# Reading an antibody interface, one side chain at a time

The target is an electron transfer flavoprotein domain-containing protein from Gammaproteobacteria, and the binder is an antibody Fv with a heavy and a light chain.

Target sequence: MQKQILIVALDKRSEALRMAAGLTLLDDPVKVALCGEAGADAEEHLEALDFADVPVQQLEPDSDEGMRALAREITTADAVYIV

Starting design: VH: EVQLVESGGGLVQPGGSLRLSCAASGFTFSDHRMNWVRQAPGKGLEWVGEIRPETRNYTTHYAESVKGRFTISRDDSKNSLYLQMNSLKTEDTAVYYCARSVMIKRLGGNNHNGLDPWGQGTTVTVSS VL: DIVMTQTPLSLSVTPGQPASISCKSSQSLYKEFKGTLLNWVLQKPGQSPQRLIYEASNRDSGVPDRFSGSGSGTDFTLKISRVEAEDVGVYYCMQFRRLVTFGQGTKLEIK

Every structure and binding outcome here is computed, and none is measured. Numbering runs sequentially along each chain rather than following an antibody scheme.

The starting design sits across two helical stretches of the target and the loops that follow them. Heavy Arg33, Arg52 and Arg56 face the target's acidic Asp50 and Asp53, while the heavy CDR3 loop reaches target Leu25 through Asp27. Light Lys31, Lys34, Leu37 and Phe96 gather around target Phe51, and light Phe33 lies against the other helix. Each variant is built on the best design so far, the incumbent, and compared with it.

## 1. Light E32R and L37Y

Together, light E32R and L37Y greatly weaken predicted binding. In the incumbent, light Glu32 hydrogen-bonds to target His45 but sits near the like charge of target Glu44, while light Leu37 touches target Phe51. Reversing the charge looks reasonable, yet the variant cannot be placed reliably on the target, so its contacts offer no explanation. The starting design stays.

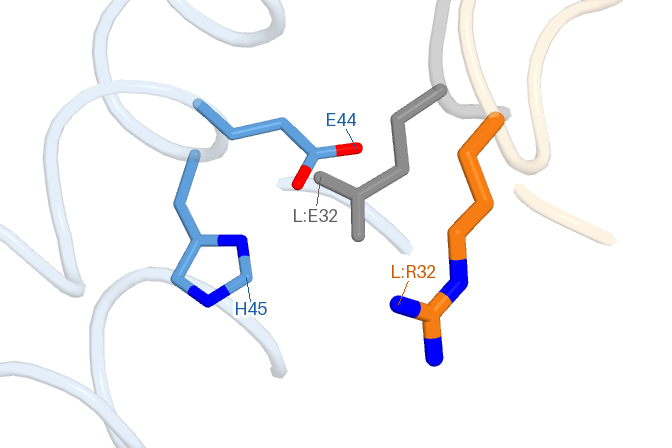
Light E32R, overlaid on the earlier pose near target Glu44 and His45, with the old side chain gray, the new one orange and target residues blue. Throughout, dashed lines are the polar contacts of just the one model drawn; some don't hold up in repeat predictions, and the text doesn't count them.

## 2. Heavy N113Y

The binder bearing heavy N113Y is predicted to engage the target more tightly than the incumbent does. The asparagine makes no steady contact, and the tyrosine only grazes target Leu25. The benefit may be indirect, through a better-seated CDR3 loop: heavy Ile104 now meets target Ala52, and the backbone of heavy Leu107 hydrogen-bonds to target Asp27. The replacement is kept.

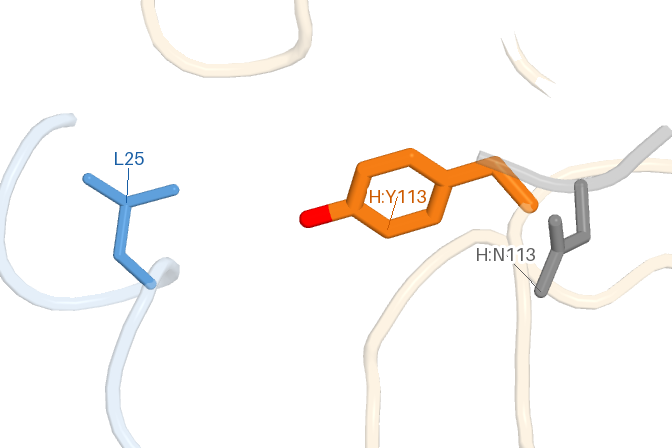
Heavy N113Y beside target Leu25.

## 3. Heavy R52K

After heavy R52K, predicted binding is sharply reduced. Arginine forms salt bridges with target Asp50 and Asp53 and hydrogen-bonds to the Asp50 backbone. Lysine keeps only the Asp50 bridge, probably because its single amine cannot span as many partners as arginine's broad guanidinium group. The arginine stays.

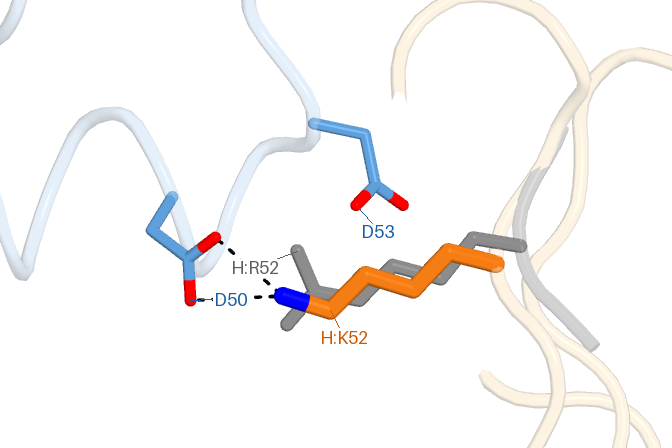
Heavy R52K with target Asp50 and Asp53.

## 4. Light K31L

Once light K31L is introduced, the modelled interaction strengthens. Lysine touches only target Phe51, whereas leucine nestles against Glu44, Glu47, Ala48 and Phe51 along the target helix. Even among acidic residues, a branched hydrophobic side chain seems to suit this surface better than a positive charge. This variant becomes the incumbent, although heavy Thr55 loses its hold on the target.

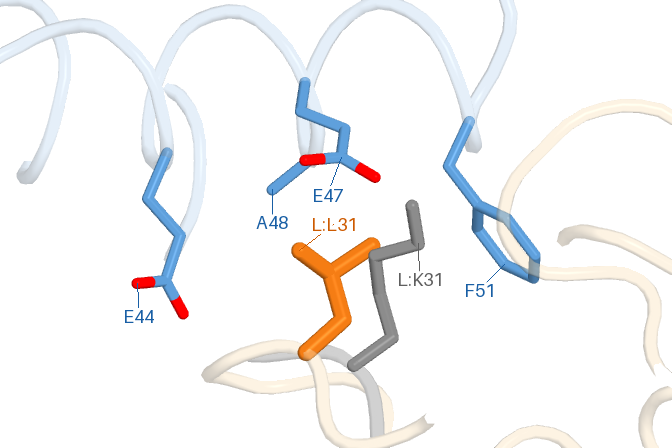
Light K31L against target Glu44, Glu47, Ala48 and Phe51.

## 5. Heavy M103F and light K34F

Heavy M103F with light K34F leaves predicted binding about the same. Both positions keep touching target Phe51 and add Ala52. Light Phe34 also reaches target Leu25 and Ala48, but gives up lysine's hydrogen bond to target Thr24. That loss and others in the heavy chain may cancel the extra packing. Neither replacement is kept.

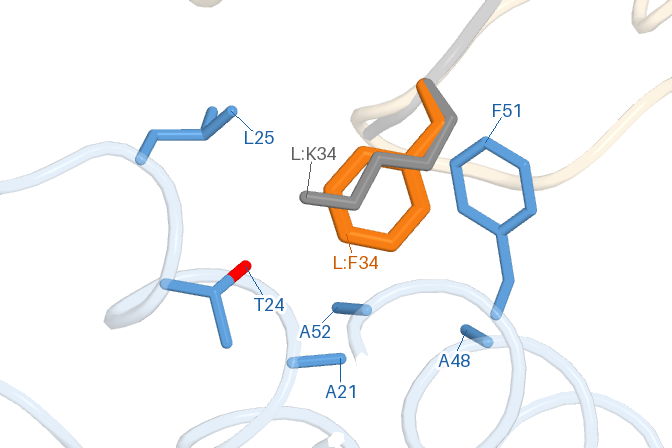
Light K34F among target Ala21, Thr24, Leu25, Ala48, Phe51 and Ala52.

## 6. Heavy R33K

With heavy R33K, the binder is expected to hold the target far less tightly. Arginine pairs with target Asp53 and hydrogen-bonds to the backbone of target Asp50 and Phe51. Lysine merely brushes Phe51 and Asp53, suggesting that charge alone is not enough here either. The incumbent stands.

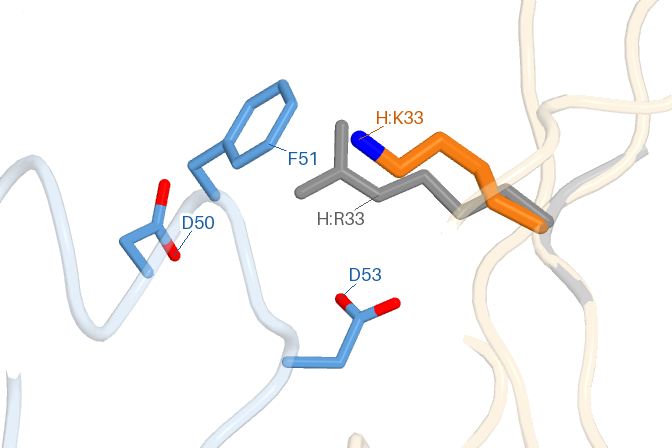
Heavy R33K near target Asp50, Phe51 and Asp53.

## 7. Heavy R52N and light F33N

Following heavy R52N and light F33N, computed binding falls steeply. The pair removes both the arginine bridging target Asp50 and Asp53 and the ring covering target Arg18, Ala21, Gly22 and Leu25. Small, neutral asparagine is an unlikely substitute for either, but no dependable bound structure emerges and the two effects cannot be separated. Both replacements are dropped.

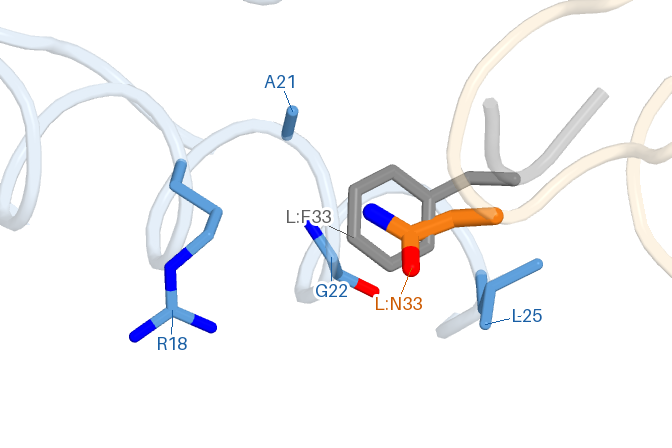
Light F33N with target Arg18, Ala21, Gly22 and Leu25.

## 8. Heavy R33K and I104K

When heavy R33K and I104K go in together, the predicted interaction weakens. Heavy Lys33 again lacks arginine's bonds and scarcely reaches target Asp53. Heavy Lys104 only skims target Ala52, where isoleucine rests in the incumbent. The earlier R33K result suggests that this replacement could account for the loss by itself. Neither is carried forward.

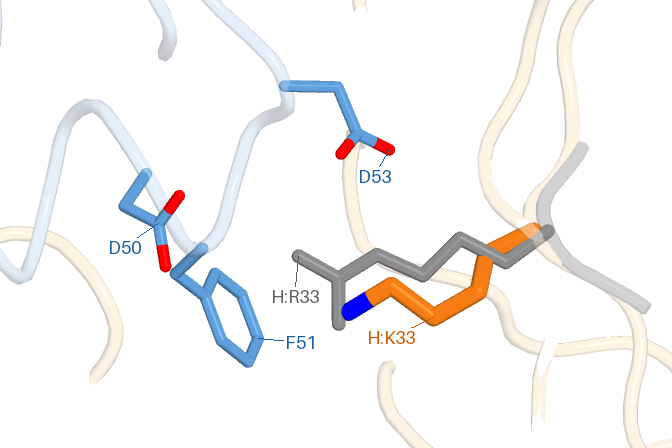
Heavy R33K in the paired variant, with target Asp50, Phe51 and Asp53.

## 9. Heavy Y113R

Heavy Y113R leaves modelled binding essentially unchanged. The tyrosine by now leans on target Phe51, while arginine finds no lasting partner, and heavy Met103, Ile104 and Leu107 lose contacts too. The contacts do not explain why this costs so little. Tyrosine stays.

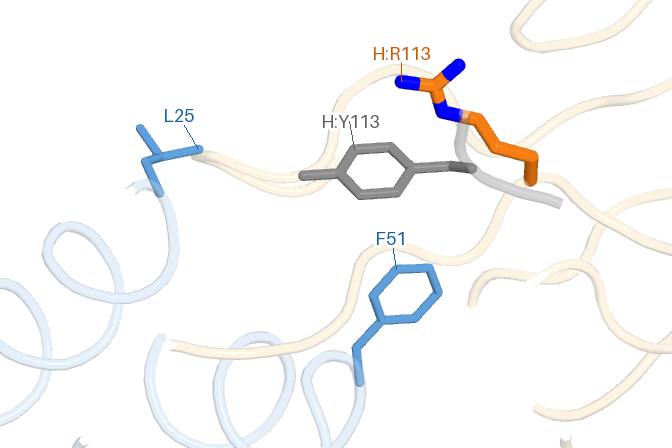
Heavy Y113R near target Leu25 and Phe51.

## 10. Heavy R56W

The binder carrying heavy R56W is predicted to grip the target much less tightly than the incumbent. Tryptophan still lies against target Asp53 but cannot replace the salt bridge to target Asp50, and heavy Arg52 loses its hydrogen bond to that residue's backbone. A bulky neutral ring appears poorly suited to this acidic patch, and it is set aside.

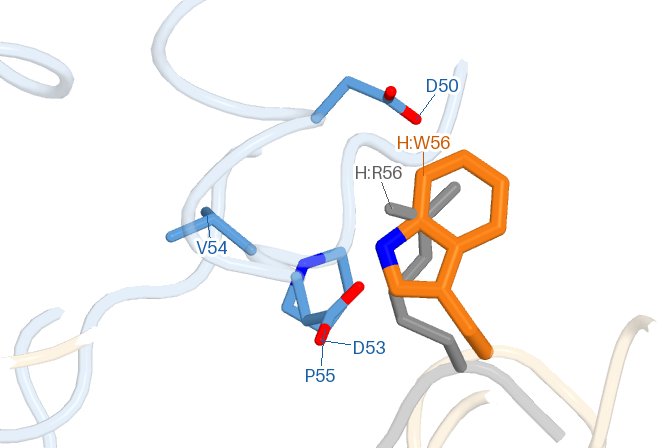
Heavy R56W with target Asp50, Asp53, Val54 and Pro55.

## 11. Light F33W

After light F33W, predicted binding is about level. Tryptophan covers the same target residues as phenylalanine (Arg18, Ala21, Gly22 and Leu25) and adds a hydrogen bond to the Arg18 backbone without evident benefit. The small alanine and glycine probably leave room for either ring. The incumbent keeps phenylalanine.

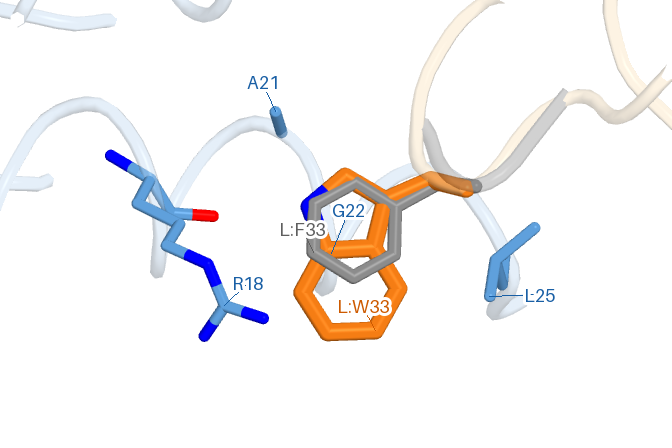
Light F33W against target Arg18, Ala21, Gly22 and Leu25.

## 12. Heavy R52E

Once heavy R52E is in place, the computed interaction weakens. The salt bridges to target Asp50 and Asp53 give way to a negative charge beside both, which likely repels them. Heavy Arg33 also loses its bond to the backbone of target Phe51. The contacts do not show why the drop is milder than with lysine, though the incumbent has changed in between. Arginine is retained.

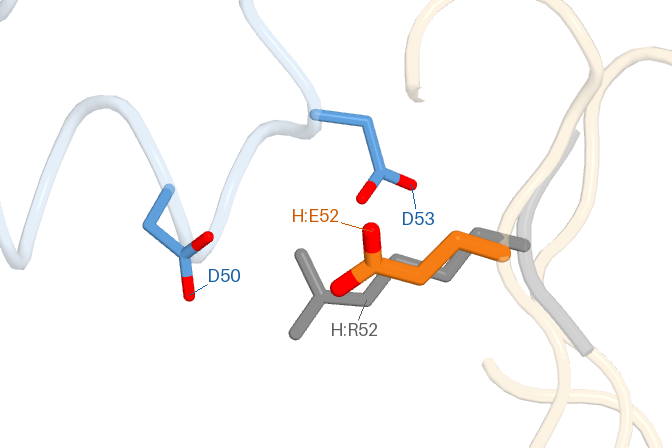
Heavy R52E beside target Asp50 and Asp53.

## 13. Heavy R33S

Heavy R33S weakens predicted binding. Serine makes only glancing contact with target Asp53, losing the salt bridge and the backbone hydrogen bonds to target Asp50 and Phe51. Taken with the lysine variants, this points to a need for arginine's reach and bonding geometry. The incumbent remains.

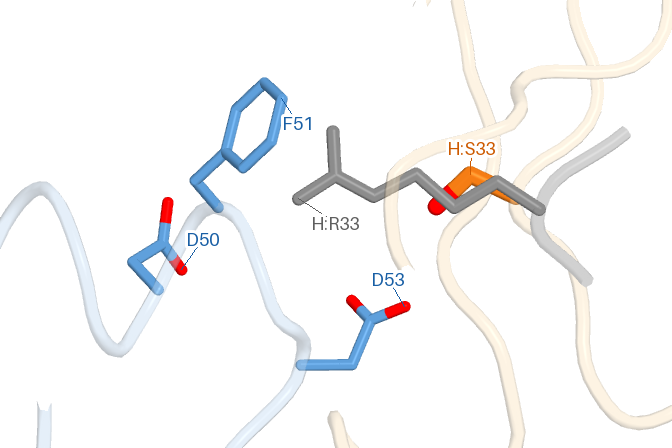
Heavy R33S near target Asp50, Phe51 and Asp53.

## 14. Heavy R56K and light F96I

The binder bearing heavy R56K and light F96I is predicted to engage the target more tightly. Heavy Lys56 preserves the salt bridge to target Asp50 and the contact with Asp53, and adds a hydrogen bond to the backbone of target Val54. Heavy Thr55 regains its bond to the target's Asp53 backbone. Light Ile96 touches target Phe51, as phenylalanine does. Either replacement could supply the gain, and both are kept.

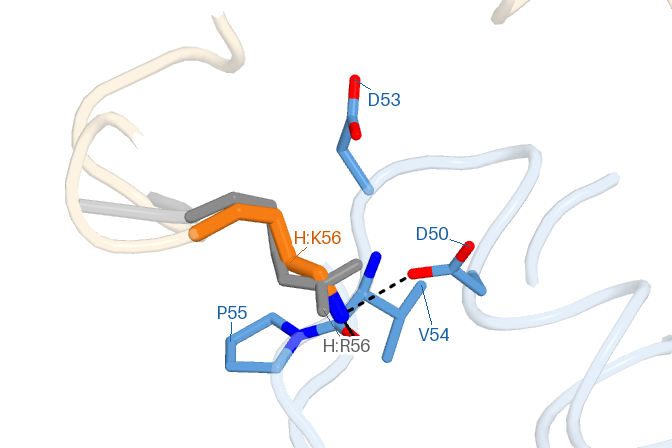
Heavy R56K with target Asp50, Asp53, Val54 and Pro55.

## 15. Heavy T55I

Following heavy T55I, expected binding is much the same. Isoleucine lacks the hydroxyl that bonds to the backbone of target Asp53 and instead rests on target Pro55. This looks like an even trade of a polar contact for a hydrophobic one, and threonine stays.

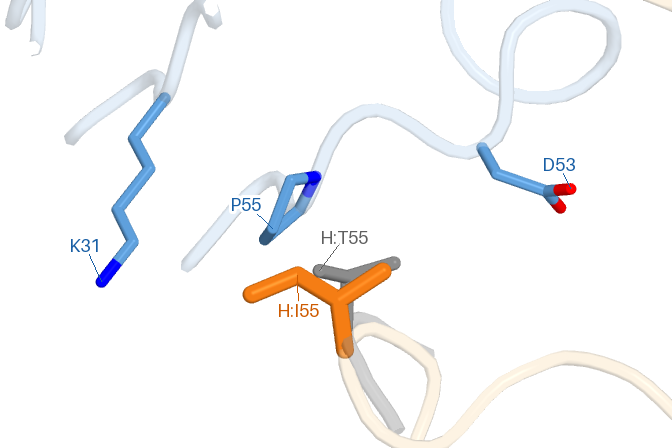
Heavy T55I with the target's Lys31, Asp53 and Pro55.

## 16. Light I96Y and R98Y

With light I96Y and R98Y introduced, the modelled interaction weakens. Light Tyr96 still meets target Phe51, but light Tyr98 loses arginine's salt bridge to target Glu47 and finds no steady substitute. Light Leu31 also slips off target Glu44. The missing bridge is a plausible cause, although neither replacement is tested alone. Both are discarded.

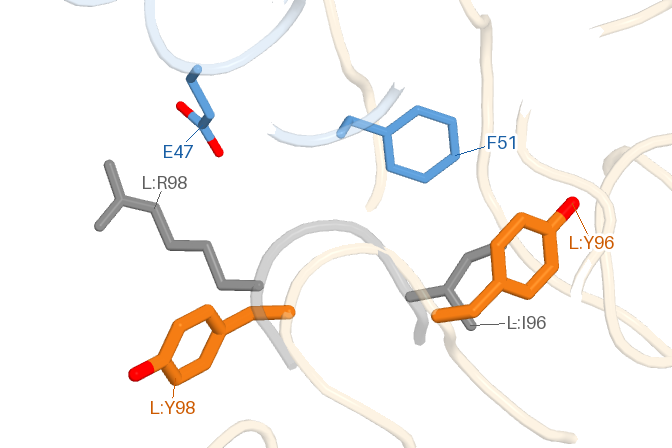
Light I96Y and R98Y near target Glu47 and Phe51.

## The final design

The best design is variant 14, which carries heavy R56K and N113Y with light K31L and F96I. Its predicted binding is far better than that of the start, and its interface is modelled with confidence.

Final sequence: VH: EVQLVESGGGLVQPGGSLRLSCAASGFTFSDHRMNWVRQAPGKGLEWVGEIRPETKNYTTHYAESVKGRFTISRDDSKNSLYLQMNSLKTEDTAVYYCARSVMIKRLGGNNHYGLDPWGQGTTVTVSS VL: DIVMTQTPLSLSVTPGQPASISCKSSQSLYLEFKGTLLNWVLQKPGQSPQRLIYEASNRDSGVPDRFSGSGSGTDFTLKISRVEAEDVGVYYCMQIRRLVTFGQGTKLEIK

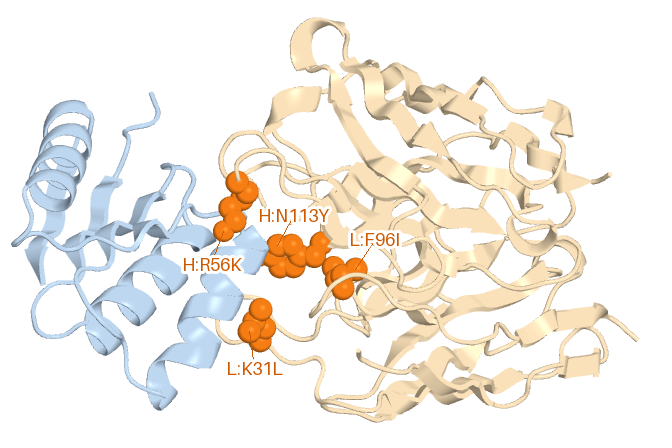
The final complex, with the target pale blue, the binder pale orange and side chains that differ from the start as orange spheres.

## What this target wants

The predictions favor arginine at heavy 33 and 52, where it can bond to both side chains and backbone around target Asp50 and Asp53. Every alternative tried there fares worse, including lysine. Heavy 56 appears to want a positive charge too, but accepts lysine.

Around target Phe51, the favored design offers hydrophobic packing, most clearly from leucine at light 31, alongside light Leu37 and Ile96. Light 33 takes either phenylalanine or tryptophan against the helix at target Ala21 and Gly22, and light Arg97 and Arg98 pair with target Glu47. At heavy 113, tyrosine is preferred to asparagine, though arginine does about as well.

The predictions argue against replacing heavy Arg33 or Arg52, putting an acid beside the target's aspartates, or trading the heavy 56 salt bridge for a bulky ring. With less certainty, they also favor keeping light Arg98. Extra contacts alone are a poor guide, since several variants gain them with no improvement in predicted binding.